An arginine on one of the target's strands sits at the heart of this site, with the nanobody's CDRs and framework gathered around it. The target is a DUF4440 domain-containing protein, possibly just one domain of it. All structures here are computed, and each effect comes from comparing predictions, with nothing measured.

Target: MGKDVTTGTGDDVQADILAIHEQWSTAIVSNDAERIGRFMADDWVIVSDSGITSKEQFLSIIQSGELTHSTFDRVNDARVRTYGDTAVLTARLTNTAHYRGRQFDADEWTTDVFVRRNGRWLCVLSHITAAATP

Starting nanobody: QVQLVESGGGLVQAGGSLRLSCAASGSISSTNSRGWYRQAPGKQRELVAAINNSGTTNYADSVKGRFTISRDNAKNTVYLQMNSLKPGDTAVYYCNLLDYDFGIILEYWGQGTQVTVSS

Computed backbone of the complex, before any changes:
Amino acid sequence: MGKDVTTGTGDDVQADILAIHEQWSTAIVSNDAERIGRFMADDWVIVSDSGITSKEQFLSIIQSGELTHSTFDRVNDARVRTYGDTAVLTARLTNTAHYRGRQFDADEWTTDVFVRRNGRWLCVLSHITAAATP
Amino acid sequence: QVQLVESGGGLVQAGGSLRLSCAASGSISSTNSRGWYRQAPGKQRELVAAINNSGTTNYADSVKGRFTISRDNAKNTVYLQMNSLKPGDTAVYYCNLLDYDFGIILEYWGQGTQVTVSS
Repeated sequence: MGKDVTTGTGDDVQADILAIHEQWSTAIVSNDAERIGRFMADDWVIVSDSGITSKEQFLSIIQSGELTHSTFDRVNDARVRTYGDTAVLTARLTNTAHYRGRQFDADEWTTDVFVRRNGRWLCVLSHITAAATP
Repeated sequence: QVQLVESGGGLVQAGGSLRLSCAASGSISSTNSRGWYRQAPGKQRELVAAINNSGTTNYADSVKGRFTISRDNAKNTVYLQMNSLKPGDTAVYYCNLLDYDFGIILEYWGQGTQVTVSS
């Protein structure tokens, strides 16, 4: 069997990215910073209204136990586009977070950019914006 | 920068009611939690009530059934309706805002307003 390199059809990459995103979502609600971090490139950042947050900043507040997520759900069919070794997932996500007895309920459009490195897809960039009400 | 301004404190007899208000100015993310803390002399500051942007509330056990937190998003203001007040409710009440932005928590405090409940 000499067919070890796959250019990946759009369906194959889409399925891989959807599965990775689901696993990442599950890791987020585990509140295990090491497990969550396995899906993220070392230089991952998230962009939001507050600006740019690094992987280290995000994971440290989870590692400390100060921030937890109890839900993290995709609420629509995700849109996946591929550009060679880059894939872009856009979805509407909700989450429930907890900090010092305070609950936060987020509903956001999220774009995650994945790059394939050494046979693995890692998220290098996330961007969020609050979802408008229907 | 977010600024929080409390009003509505004062002196009231036991069994009475007060309504505290906290107006916020500045840029606040859509995902936030507004709250009231209180601190009595010689005691640690404690969370009294909180409400998030979805309207989800929580209360300290000592105030459940007597206090109600609400928000008016158009006025960027939260309220604490305090009924059946007891001398033990005497404290400085502080408005609090936690601005949540996926992994970032920014915290803001008002200057406090005195509530005194006489017997």

Residues are numbered sequentially along each chain, without an antibody numbering scheme. Each candidate is built on, and compared with, the best so far, called the working design.

## Candidate 1: CDR3 positions 96 and 102

With proline in place of Asn96 and tryptophan in place of Phe102, predicted binding is sharply reduced. Proline cannot donate the hydrogen bonds an asparagine can, and the bond to target Arg102 disappears. Tryptophan keeps phenylalanine's packing against target Ile46, Phe58 and Phe72 and adds hydrogen bonds, but binder Tyr100 loses its bond to target His69. Either swap could be responsible.

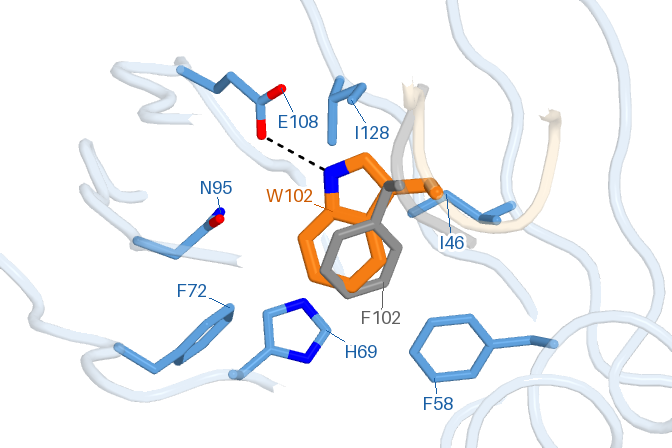
Tryptophan (orange) in place of Phe102 (gray), with target residues in blue, including Ile46, Phe58 and Phe72. These views use one predicted model apiece and draw its polar contacts as dashes; the discussion ignores those that don't recur across predictions.

## Candidate 2: positions 96 and 102 again

Glutamate in place of Asn96 and aspartate in place of Phe102 make the modelled interaction weaker. Glutamate forms a salt bridge with target Arg102. Aspartate, however, gives up target Phe58 and Phe72 and puts a negative charge near target Glu108, which probably outweighs that gain.

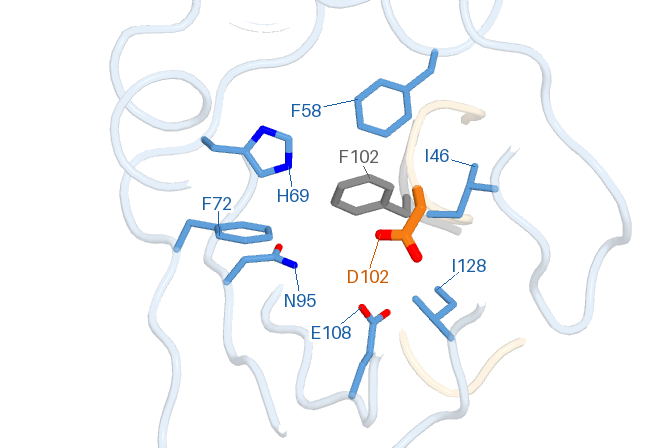
Aspartate in place of Phe102, with target Ile46, Phe58, Phe72 and Glu108.

## Candidate 3: CDR1 position 33

Glutamine in place of Ser33 leaves the nanobody far less likely to bind, by the model. Serine hydrogen-bonds to target Arg102 through both side chain and backbone, and rests against Phe104. Glutamine yields no reliable placement, perhaps because it is too long for this spot.

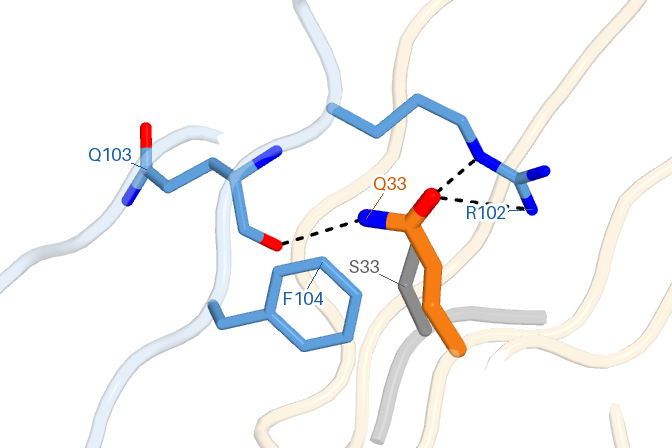
Glutamine in place of Ser33, with target Arg102, Gln103 and Phe104.

## Candidate 4: CDR3 position 100

Threonine in place of Tyr100 greatly reduces predicted binding. Tyrosine lies against target Leu67, Ala97 and Phe104 and hydrogen-bonds to His69. Threonine reaches only Phe104, suggesting that this patch needs a long aromatic side chain.

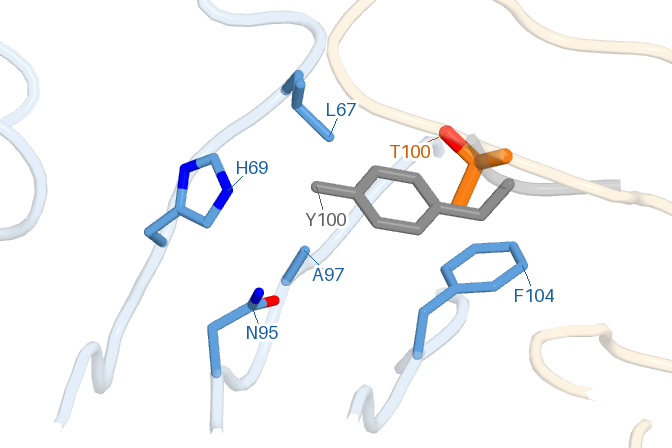
Threonine in place of Tyr100, with target Leu67, His69, Ala97 and Phe104.

## Candidate 5: CDR3 positions 101 and 104

With serine in place of both Asp101 and Ile104, predicted binding is essentially unchanged. Position 101 trades hydrogen bonds with target Ser48 and Ser50 for one with Asp49, while position 104 now only grazes target Thr53. This polar edge seems tolerant, though the swaps could offset each other. The working design stays.

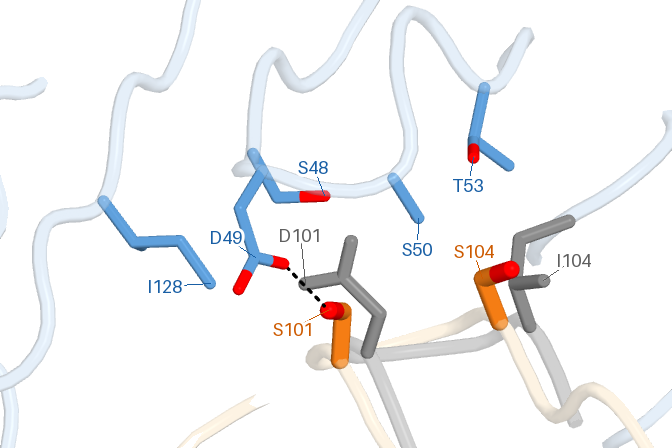
Serine in place of Asp101 and Ile104, with target Ser48, Asp49, Ser50 and Thr53.

## Candidate 6: positions 54 and 107

Arginine in place of Ser54 in CDR2 and tryptophan in place of Glu107 in CDR3 make the modelled interaction much weaker. Serine's contact with target Asp105 and glutamate's salt bridge with target Arg100 are gone. The nanobody docks differently, with arginine at target Asp73 and tryptophan near Asp16.

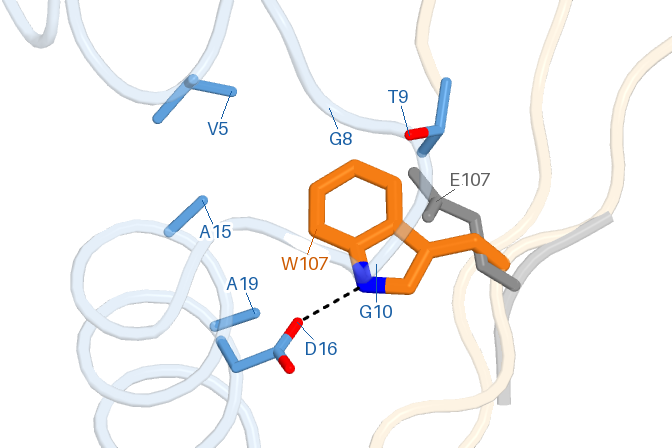
Tryptophan in place of Glu107, with the old binder overlaid on the new pose beside target Thr9, Ala15 and Asp16.

## Candidate 7: positions 31 and 96

Predicted binding falls steeply with serine in place of Thr31 in CDR1 and leucine in place of Asn96 in CDR3. Serine lacks the methyl group of threonine, which touches target Phe104 and Ala106, and leucine's side chain cannot hydrogen-bond to target Arg102. The model finds no dependable pose to separate these effects.

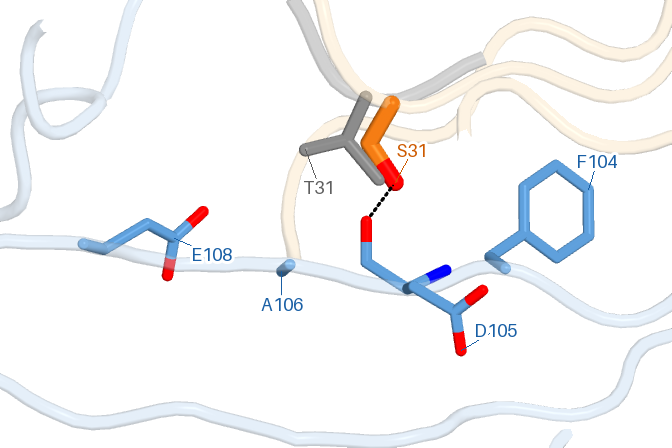
Serine in place of Thr31, with target Phe104 and Ala106.

## Candidate 8: CDR3 position 99

Threonine in place of Asp99 improves predicted binding and enters the working design. Aspartate has no stable target contact, and threonine merely brushes target Phe104. Binder Ser29 gains a hydrogen bond to target Asp49, while binder Asp101 loses two. These contacts do not explain the gain; an effect on loop shape is possible.

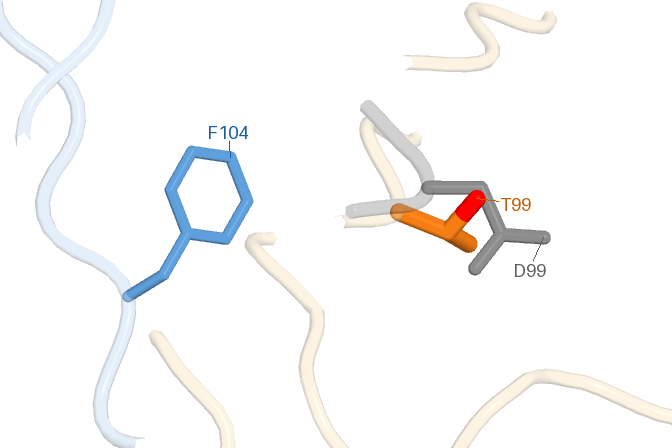
Threonine in place of Asp99, with target Phe104.

## Candidate 9: positions 35 and 99

With arginine in place of Gly35 in CDR1 and asparagine in place of Thr99 in CDR3, the design is much less likely to bind, by the model. The pose changes, and neither new residue holds a target contact. Glycine sits just beside target Arg102, where another arginine plausibly brings crowding and repulsion.

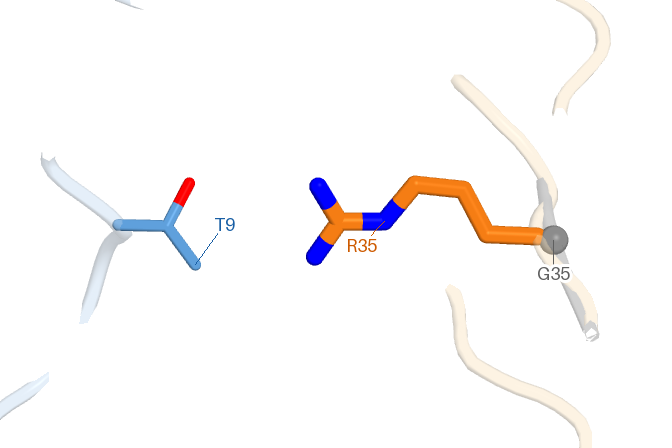
Arginine in place of Gly35, with the old binder overlaid on the new pose and target Thr9 shown.

## Candidate 10: positions 33 and 52

Tyrosine in place of Ser33 in CDR1 and threonine in place of Asn52 in CDR2 weaken the modelled interaction greatly. Tyrosine lies along target Arg102 to Phe104 without serine's hydrogen bonds, and binder Asn96 loses its bond to Arg102 too. Threonine keeps the bond to target Asp105 but drops the one to Gln103's backbone. Added packing apparently cannot replace this polar network.

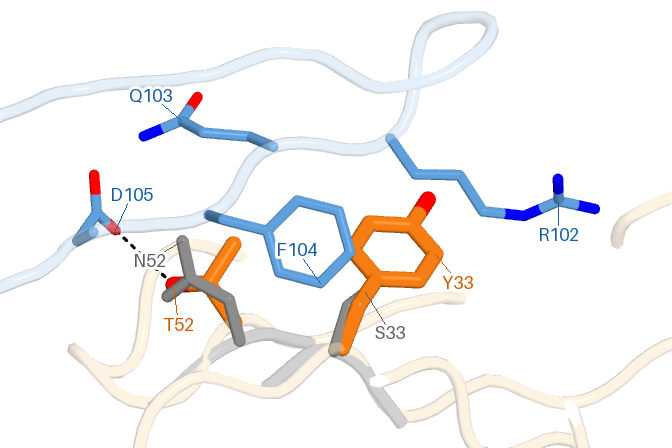
Tyrosine in place of Ser33 and threonine in place of Asn52, with target Arg102 through Asp105.

## Candidate 11: CDR3 positions 100 and 107

Predicted binding is reduced by histidine in place of Tyr100 together with aspartate in place of Glu107. Aspartate preserves the salt bridge with target Arg100. Histidine retains target Leu67 and Phe104 but misses Ala97 and His69, so the shorter ring is the likelier cause.

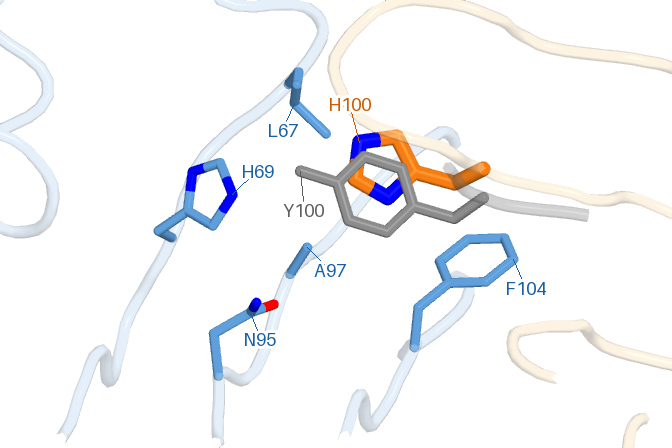
Histidine in place of Tyr100, with target Leu67, His69, Ala97 and Phe104.

## Candidate 12: CDR2 positions 50 and 52

Tryptophan in place of both Ala50 and Asn52 makes binding far less likely, by the model. Alanine sits against target Arg102, and asparagine hydrogen-bonds to Gln103 and Asp105. No trustworthy pose emerges, probably because two large rings cannot fit against this strand.

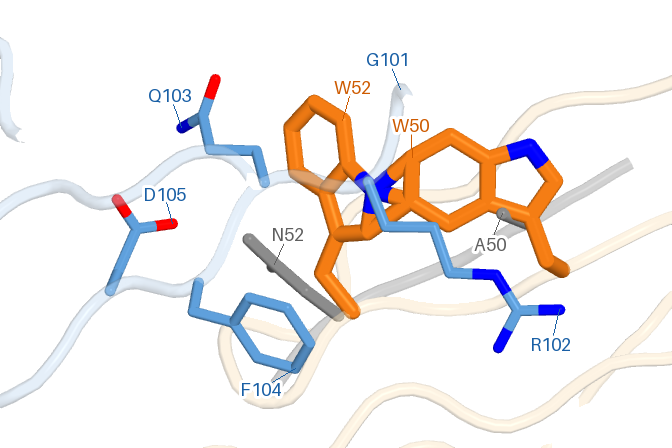
Tryptophan in place of Ala50 and Asn52, with target Arg102, Gln103 and Asp105.

## Candidate 13: positions 29 and 104

With asparagine in place of Ser29 in CDR1 and threonine in place of Ile104 in CDR3, the modelled interaction gets stronger, and both swaps are kept. Position 29 moves its hydrogen bond from target Asp49 to Ser50. Threonine's hydroxyl lets position 104 bond to target Thr53, which isoleucine only touches. Polar partners seem to suit this edge, though neither swap is tested alone.

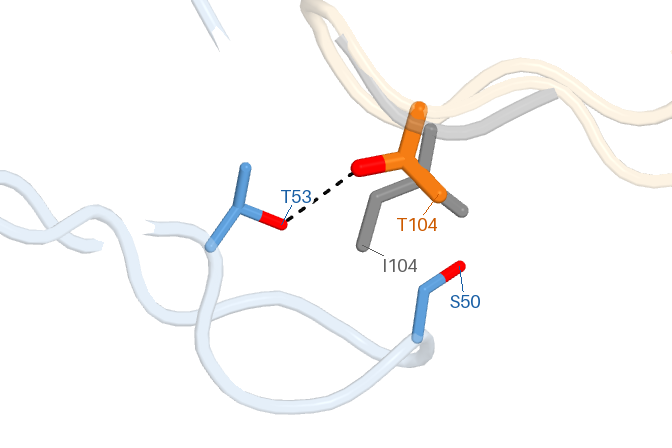
Threonine in place of Ile104, with target Ser50 and Thr53.

## Candidate 14: CDR2 position 54

Arginine in place of Ser54 leaves predicted binding about the same and is not adopted. It keeps the contact with target Asp105 and adds a salt bridge to target Asp107, perhaps too exposed to matter. This points to the tryptophan as the problem in candidate 6, although the backgrounds differ.

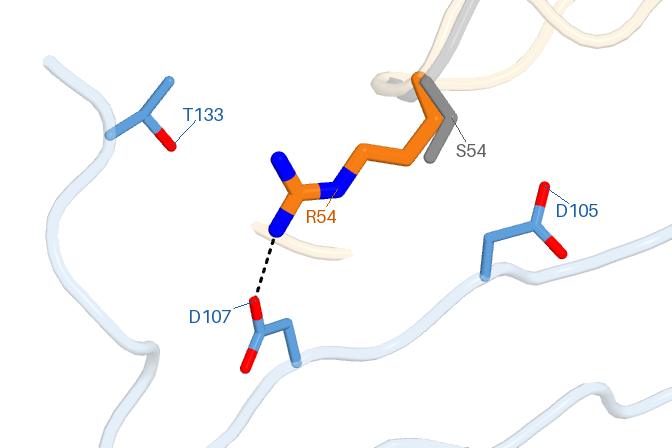
Arginine in place of Ser54, with target Asp105 and Asp107.

## Candidate 15: positions 29 and 104 again

Tyrosine in place of Asn29 and histidine in place of Thr104 improve predicted binding, and both join the working design. Tyrosine exchanges the bond to target Ser50 for packing against Asp49 and Ala130 and a hydrogen bond to Glu108. Histidine bonds to target Ser50 as well as Thr53. Each ring combines surface contact with a polar group, which may explain their joint gain.

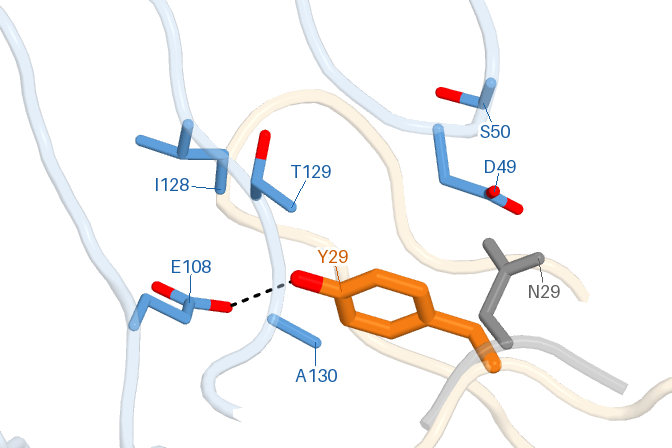
Tyrosine in place of Asn29, with target Asp49, Glu108 and Ala130.

## Candidate 16: CDR1 position 29

The modelled interaction gets weaker with leucine in place of Tyr29. Leucine still touches target Asp49 but loses Ala130 and the bond to Glu108. Tyrosine's reach and hydroxyl appear to offer more than hydrophobic bulk alone.

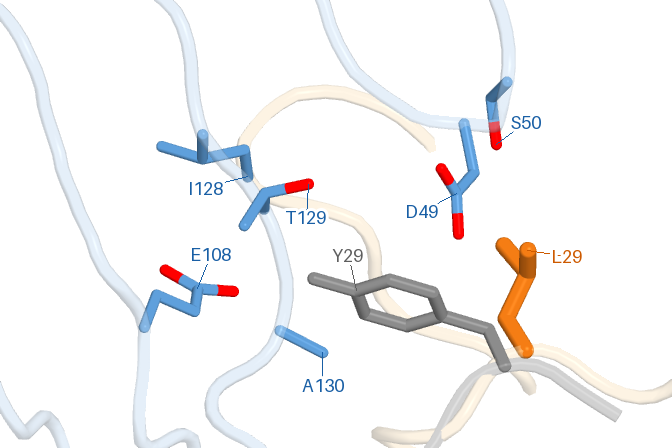
Leucine in place of Tyr29, with target Asp49, Glu108 and Ala130.

## Candidate 17: CDR1 positions 32 and 35

Leucine in place of Asn32 and isoleucine in place of Gly35 sharply reduce predicted binding. The original residues only skim target Phe104 and Arg102, respectively, so lost contacts explain little. The model cannot place this nanobody with confidence, possibly because the swaps distort CDR1 or crowd the arginine.

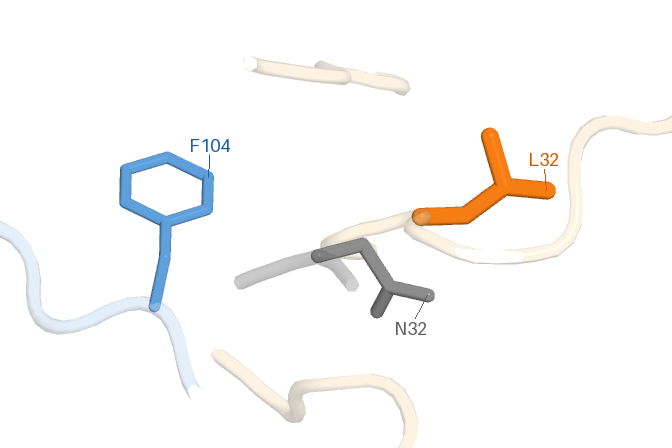
Leucine in place of Asn32, with target Phe104.

## The resulting design

Candidate 15 is the best overall, carrying Tyr29, Thr99 and His104. Its modelled interface is confident, and its predicted binding is far better than the starting nanobody's.

Final nanobody: QVQLVESGGGLVQAGGSLRLSCAASGSIYSTNSRGWYRQAPGKQRELVAAINNSGTTNYADSVKGRFTISRDNAKNTVYLQMNSLKPGDTAVYYCNLLTYDFGHILEYWGQGTQVTVSS

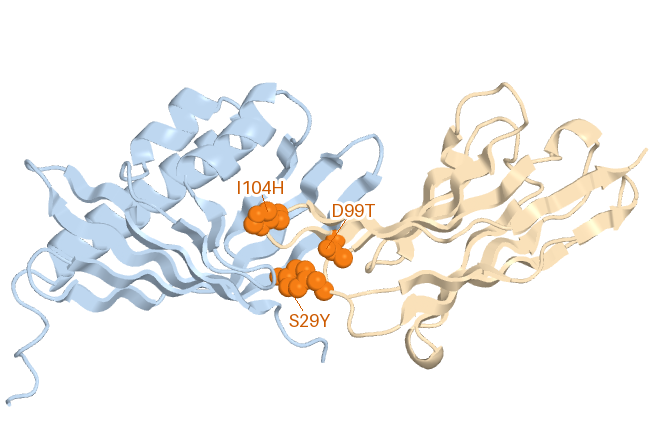
The final complex, with the target pale blue, the binder pale orange and side chains that differ from the start as orange spheres.

## What this target wants

The predictions favor a close, partly polar cradle for target Arg102: hydrogen bonds from binder Ser33, Tyr37 and Asn96, packing from Leu47, Ala50 and Leu98, and small Gly35 alongside. Binder Asn52 bonds to the same strand.

Two CDR3 aromatics cover the hydrophobic surface. Binder Tyr100 spans target Leu67, His69, Ala97 and Phe104, while binder Phe102 meets target Ile46, Phe58 and Phe72. Around the target's Ser48 to Thr53 edge, the model prefers rings that also hydrogen-bond, as binder Tyr29 and His104 do. It favors threonine over aspartate at binder position 99 and tolerates serine or arginine at 54.

The predictions argue against bulk around the target's arginine, shortening binder Tyr100, or putting an acid at binder position 102. Several of these warnings rest on paired swaps, so individual blame remains uncertain.